Side chain choices for a nanobody against a bacterial RNA 2',3'-cyclic phosphodiesterase

The residue to get to know first is a phenylalanine on one strand of the target, a bacterial RNA 2',3'-cyclic phosphodiesterase. Hydrophobic side chains from the nanobody's CDR2 and CDR3 gather around its ring, in a site that also holds several lysines and arginines. None of these binders has been made or assayed, so structures and outcomes alike are computed.

Target sequence: MRAFIAFPLPSSIKERLKEIEESLKGYPIKAKWVKPENLHLTLKFLGEIEEEKIADLKKILEEMSNLSKIEVKLTNFGFFPSSSNPRVFFVSLDKEKELNLIDQKLEEKLAPLGFPQEQRFKAHITLARIKEKKNIHLLKEKIKEVRLEEKFFLSQITLFKSILTPSGPIYEEIFKINLKE

Starting nanobody: QVQLQESGGGLVQPGGSLRLSCAASGFTSVFYRESWVRQAPGEGREWVSDIIQQLGATFYADSVKGRFTIARDNVKNTLYLLMDSLKSDDTAVYYCARGVFDINFGGLDDFTHWGQGTQVTVSS

Predicted starting complex, target first:
């Protein structure tokens, strides 16, 4: 199965991001927008895994439950690979050092199971795939008007199964843990 | 500019083997999804296999799992598809494709670069 580990987002944040996405769809840009139910902060892409690994992953996530939840704020919009070559449109978060530490601990625990460690973690929430660069300057000007003031807790780490369909991915929760208060 | 060029197609008997190659330029610091996609006569494009080299991740369609192997030679900047135990159903034009990887996207419309294709024919 295709799987990844992520922070799910609170419903109020998904609704806010949905509102932002809808306000941006009024511009004549070609983009494939992430469905609100699929919005998340990815920690680790696991690739193709066998069901036998789920029990080991469950134990690793349970060991993470002694970590404290993190209060974060949405900070800035951005583009991967860059603003001049915009393919993926995203929003970033503060508390980058704390989020990097969580990712590093998770990756260290996953390494004995055969998952390569990644050194370039950048915490972000993907909003859209940019299909064409035409009119992207309109999007860039509009996002300057969007206020990002929302504070929220990242309090759960979840293992997801990803099922690719013609209409986009379907995410199924396999297991979650709660972080400490 | 990035250009993708496939080679290695041809005629092969059922049960035979073939290696496809796709020459490509080197890339930046982002993660890339590199892919093989095929199109049989009169049909739509069918995803075959992905590699995300930076993550050590490979994926296969159920129809080719255990028979096909995707691999990358980073020195030559070349993507390979090693095809074993070929069947008549594997007859198609094979394309390589590339795009920026993100877990939220995995459709054929998420590729930004495509090769021109190489014909594979499995016939006795």

That phenylalanine is target Phe45. Numbering runs sequentially along each chain, with no antibody scheme. Each step makes a substitution in the template, meaning the best design so far, and is judged against it.

N104Q, in CDR3, is predicted to strongly disfavor binding. Binder Asn104 rests against target Val34 and hydrogen bonds to target Tyr171, whereas the glutamine variant has no reliable placement. The amide is retained, so the extra methylene may push it beyond its partner.

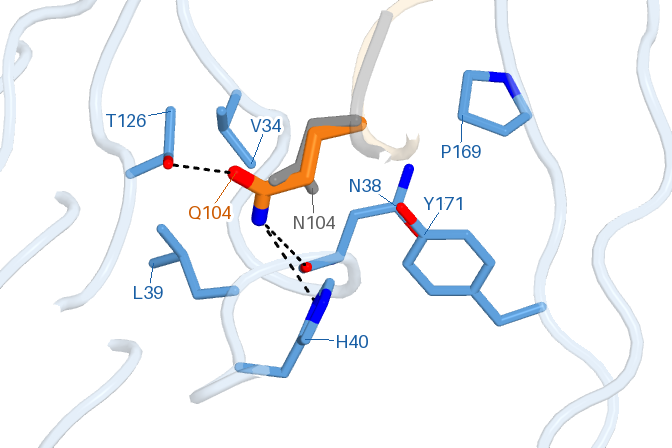
N104Q, with the old side chain in gray, the new one in orange, and target residues including Val34 and Tyr171 in blue. Here and below, any dashes link polar atoms that lie close in one sampled model; the text goes by what most predictions agree on, which may be fewer bonds.

N104D is likely very detrimental to binding relative to the template. Aspartate has nearly the shape of asparagine, yet the contacts with target Val34 and Tyr171 can no longer be assigned. Taken with the glutamine result, this suggests that the position needs both short reach and a neutral amide.

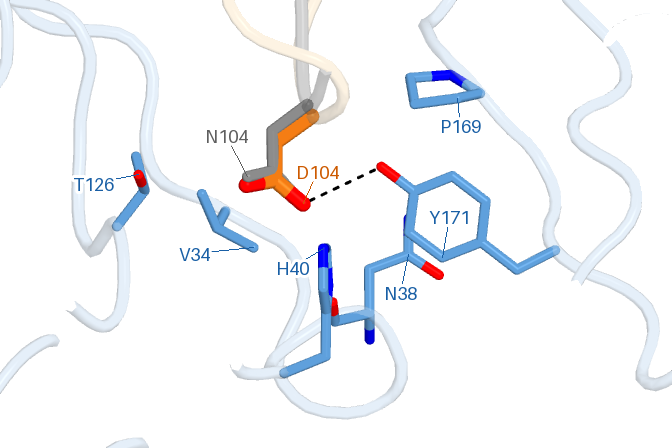
N104D near target Val34, His40 and Tyr171.

Put simply, F31Q in CDR1 is expected to make the binder stick less tightly. Binder Phe31 lies against target Glu118, and where glutamine would sit is uncertain. Losing hydrophobic bulk is a plausible cause.

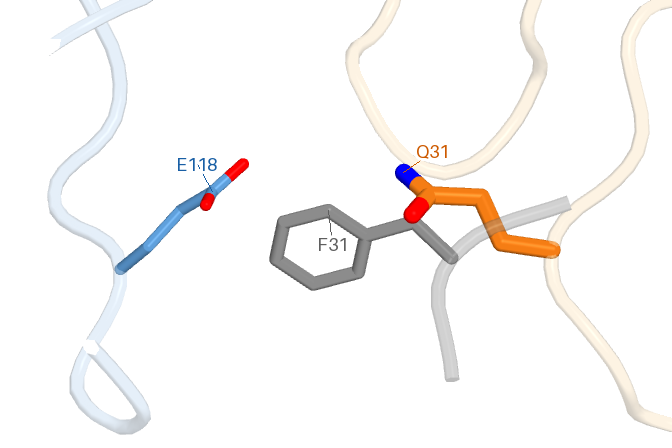
F31Q beside target Glu118.

I103A, in CDR3, heavily disfavors binding in the prediction. Binder Ile103 nestles against target Phe4 and Phe45 and makes a backbone hydrogen bond to Tyr171. The variant has no trustworthy bound arrangement, but a methyl group is presumably too small to fill the space by those rings.

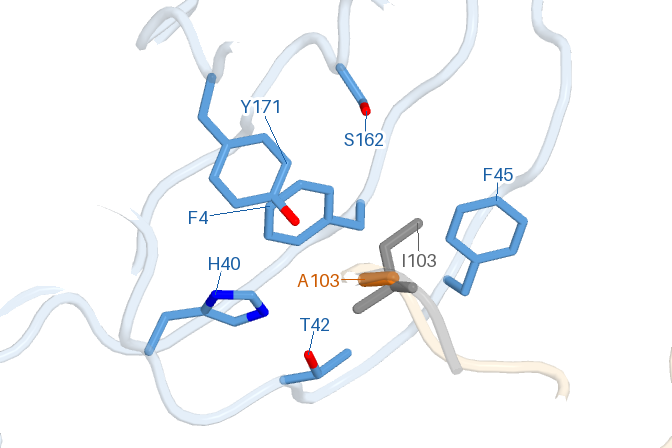
I103A with target Phe4, Phe45 and Tyr171.

V30G, in CDR1, is likely beneficial for binding. Binder Val30 touches target Pro81, while glycine makes no lasting contact, so the contacts do not explain the gain. Extra backbone freedom might help the loop settle. V30G joins the template.

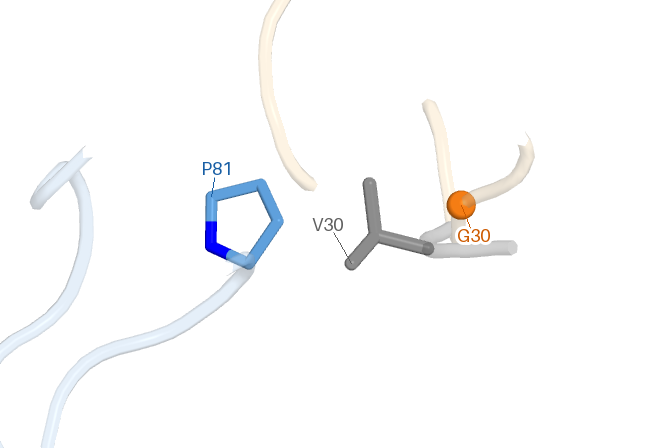
V30G beside target Pro81.

F105Y is expected to make the binder hold on far less tightly. Phe105 of its CDR3 sits among target Lys32, Val34, Thr126, Ala128 and Arg129, and the tyrosine variant cannot be placed with any certainty. The likely reading is a snug pocket with no room or partner for an added hydroxyl.

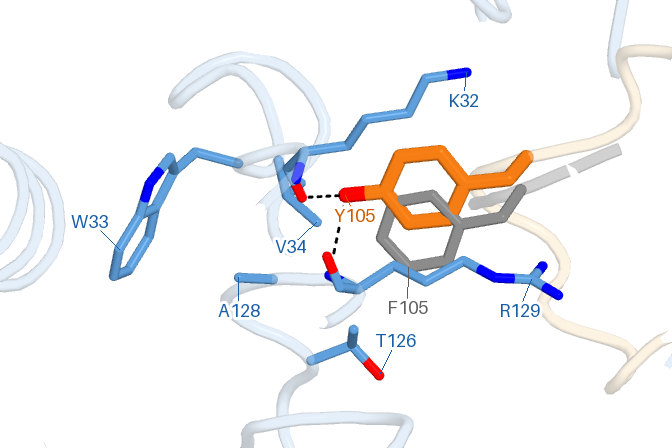
F105Y among target Lys32, Val34, Thr126, Ala128 and Arg129.

F111E, also in CDR3, is computed to strongly disfavor binding. Binder Phe111 has no persistent contact with the target, and the variant's binding mode is unresolved, so contacts offer no explanation. The ring may support the shape of the loop itself.

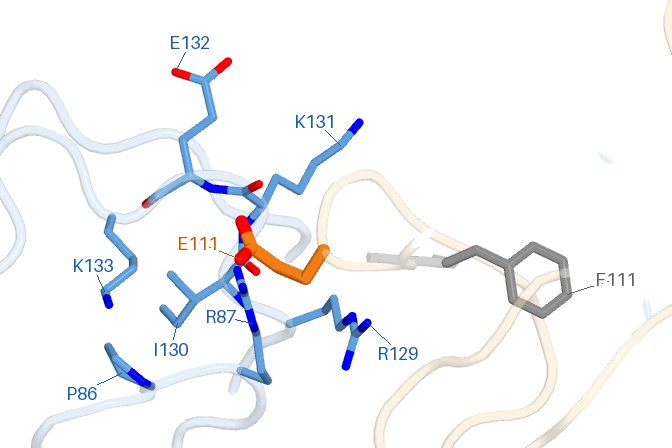
F111E overlaid on the template's pose, near target Arg87, Arg129 and Lys131.

D110Y is likely very harmful to binding compared with the template. Here binder Asp110, in CDR3, forms a salt bridge with target Lys32 and a backbone hydrogen bond to Arg129. No dependable arrangement emerges for tyrosine, which probably suffers from bringing bulk and no charge to a basic patch.

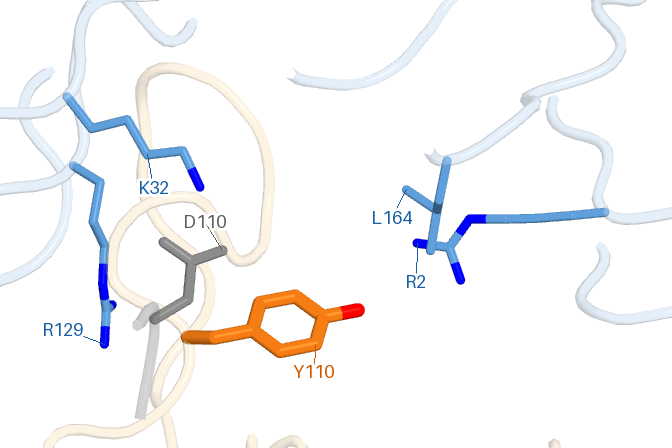
D110Y overlaid on the template's pose, near target Lys32 and Arg129.

F105D is predicted to loosen the binder's grip greatly. It removes the ring that lies against target Val34, Ala128 and their neighbors, and leaves the bound geometry in doubt. A small, charged side chain is costly to bury, and since tyrosine also fares badly, this pocket seems to want a purely nonpolar ring.

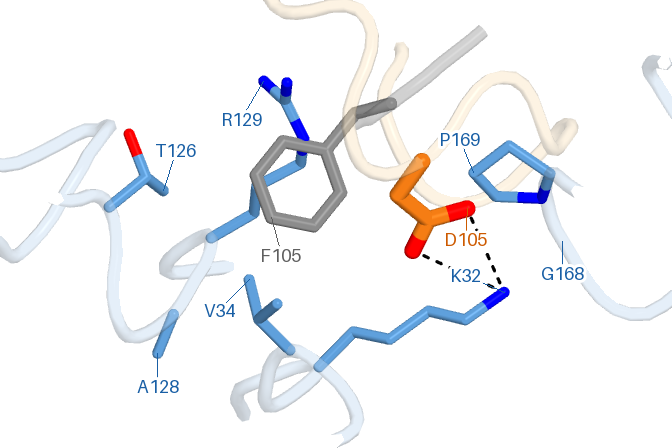
F105D among target Lys32, Val34, Ala128 and Arg129.

I103P strongly disfavors binding as modelled. Isoleucine's contacts with target Phe4, Phe45 and Tyr171 give way to an uncertain placement. Like alanine, proline probably reaches the aromatic rings poorly, and it also restricts the backbone.

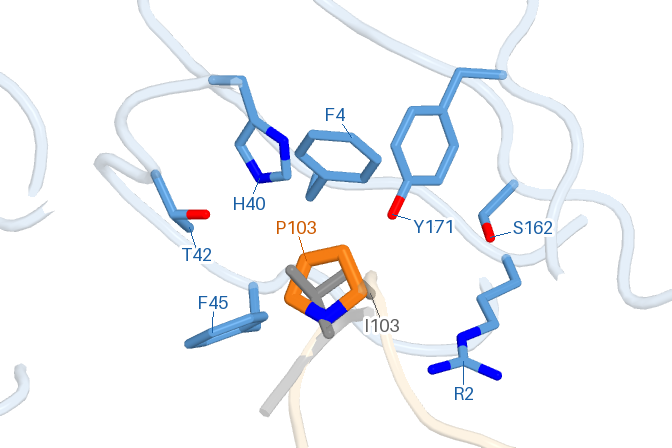
I103P near target Phe4, Phe45 and Tyr171.

D102T, in CDR3, is likely to be highly detrimental to binding. Binder Asp102 both touches and hydrogen bonds to target Thr126, while the threonine variant finds no convincing fit. Threonine can hydrogen bond too, but its neutral, branched side chain may be a poor stand-in for a carboxylate.

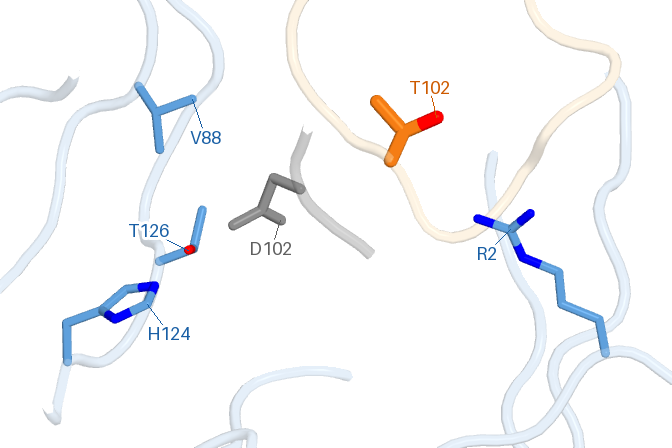
D102T overlaid on the template's pose, near target Val88, His124 and Thr126.

F31I is expected to make the binder stick more tightly. In the current template, binder Phe31 has no stable target contact. Isoleucine only grazes target Glu118, but binder Ala57 now meets target Phe45, so the benefit may be indirect. Given the earlier glutamine result, a compact hydrophobic residue seems to suit this position. The template now carries V30G and F31I.

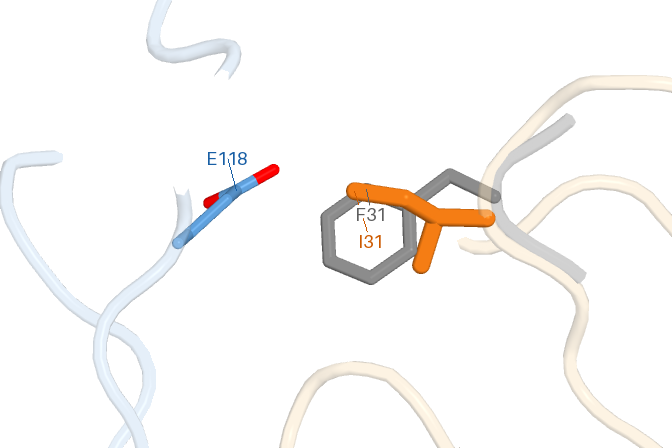
F31I beside target Glu118.

V100P, in CDR3, is predicted to disfavor binding by a wide margin. Binder Val100 leans on target Pro81 and Arg87 and makes a backbone hydrogen bond to Arg129, whereas proline, which has no backbone NH, simply rests against Arg129. Elsewhere, binder Asp102 loses its hold on target Thr126, and binder Ala57 leaves Phe45. New contacts from binder Asn104 to target Thr126, and from binder Asp109 and Asp110 to target Lys32, do not compensate. Proline appears to shift the whole loop.

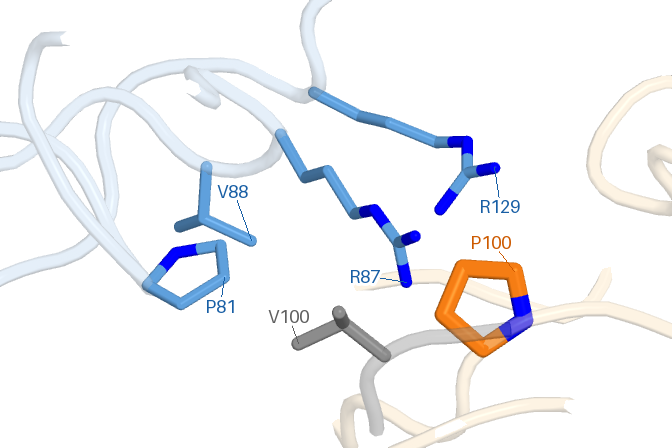
V100P with target Pro81, Arg87, Val88 and Arg129.

I103P, now in the template carrying F31I, is again likely very detrimental to binding. Isoleucine still engages target Phe4, Phe45 and Tyr171, and the proline variant still lacks a credible fit. The CDR1 change apparently does nothing to relax this requirement.

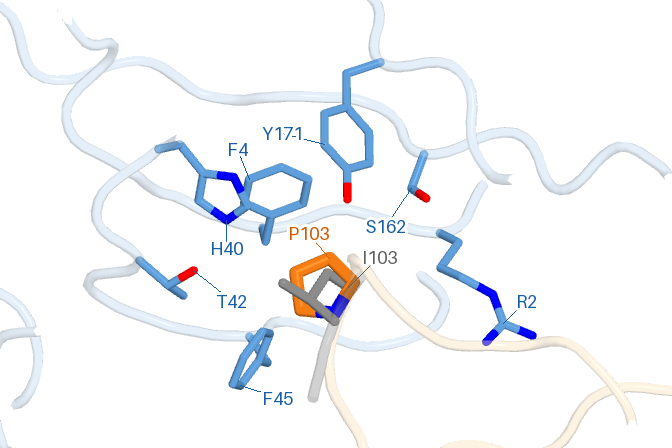
I103P in the F31I background, with target Phe4, Phe45 and Tyr171.

T112D, in CDR3, is computed to tighten the binder's hold. Binder Thr112 merely lies against target Arg87. Aspartate keeps that contact and adds salt bridges to target Arg87 and Arg129, while binder Asp110 regains a backbone hydrogen bond to Arg129. Charge complementarity is the natural explanation, and T112D is carried forward.

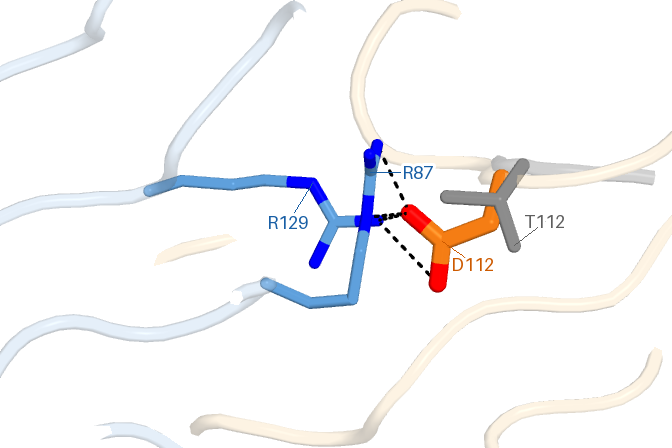
T112D with target Arg87 and Arg129.

I103L has a roughly neutral predicted influence on binding. Leucine keeps the contacts with target Phe4 and Phe45 and also touches His40, Thr42 and Tyr171, while the backbone hydrogen bond moves from target Tyr171 to Arg2. Unlike alanine or proline, it seems large enough to fill the space, though its wider contacts bring no clear gain. The template keeps isoleucine.

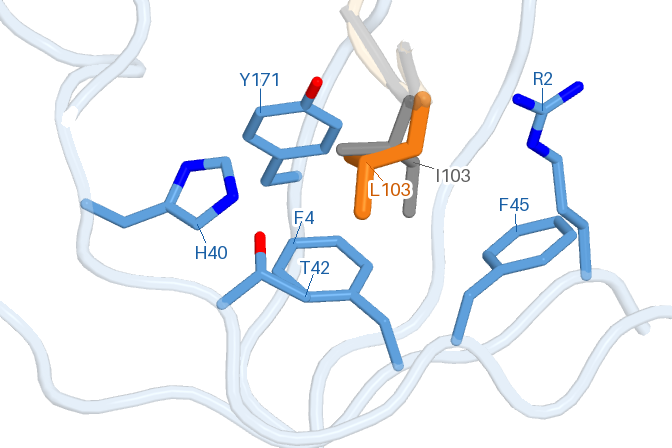
I103L among target Arg2, Phe4, His40, Thr42, Phe45 and Tyr171.

D109R, in CDR3, is likely detrimental to binding relative to the template. Binder Asp109 forms salt bridges with target Lys32 and Lys131. Arginine retains only the backbone hydrogen bond to Lys131, and binder Asp102 loses contact with target Val88. A positive charge beside these lysines probably trades attraction for repulsion.

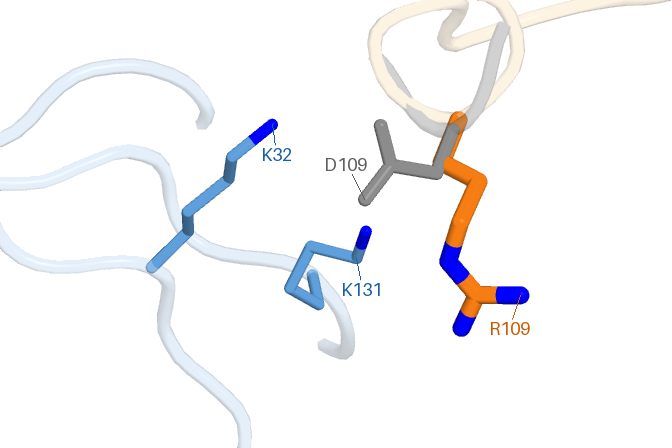
D109R with target Lys32 and Lys131.

F111E, retried in the template carrying F31I and T112D, is expected to make the binder stick far less tightly. Binder Phe111 only brushes target Arg129, and the glutamate variant again cannot be positioned reliably. So light a contact hardly explains the loss, which points once more to a structural role for the ring. Nearby basic residues do not guarantee that an acid will help.

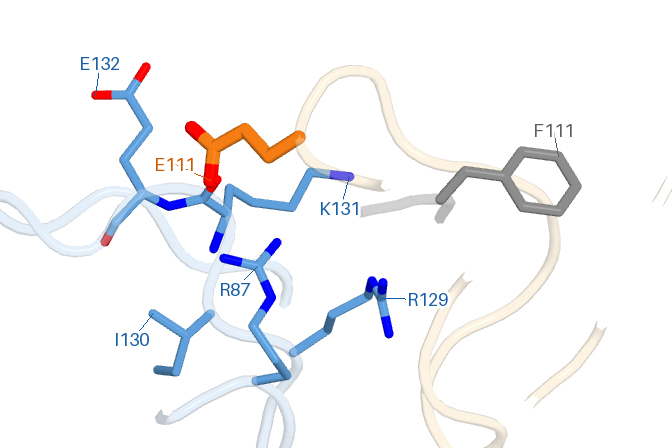
F111E overlaid on the template's pose, near target Arg87, Arg129 and Glu132.

The best design in the series carries V30G, F31I and T112D. Its predicted binding is far better than that of the start, and its interface is modelled with confidence.

Final nanobody: QVQLQESGGGLVQPGGSLRLSCAASGFTSGIYRESWVRQAPGEGREWVSDIIQQLGATFYADSVKGRFTIARDNVKNTLYLLMDSLKSDDTAVYYCARGVFDINFGGLDDFDHWGQGTQVTVSS

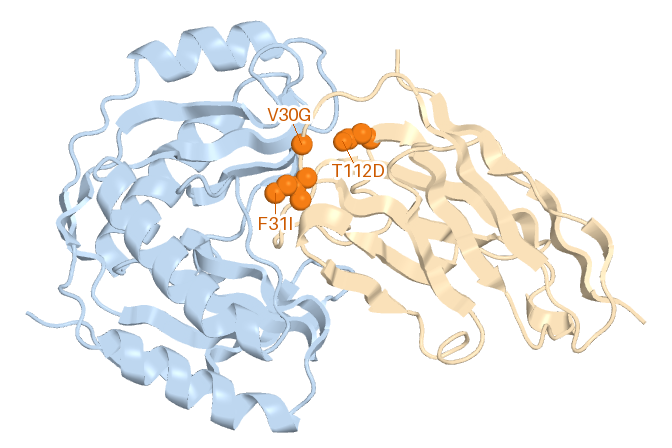
The whole final complex, with the target in pale blue, the binder in pale orange, and side chains that differ from the start as orange spheres.

For this target, the predictions favor a hydrophobic center supplied mostly by CDR3. Binder Phe101 and Ile103 surround target Phe45 together with Leu55 and Phe59 of CDR2, although of these only position 103 is varied here. It needs a large aliphatic side chain, either isoleucine or leucine. Binder position 105 does best with phenylalanine, and position 100 with valine rather than proline. The polar contacts look just as particular, with binder Asp102 paired to target Thr126 and binder Asn104 to target Tyr171.

Around that center, the predictions favor aspartates at binder positions 109, 110 and 112, facing target Lys32, Lys131, Arg87 and Arg129. In CDR1 they prefer glycine at 30 and isoleucine at 31, despite little direct contact. They argue against proline at 100 or 103, shrinking 103, adding polarity at 105, lengthening or charging 104, giving up the acids at 102, 109 or 110, and putting glutamate at 111, where phenylalanine seems to matter even though it scarcely meets the target.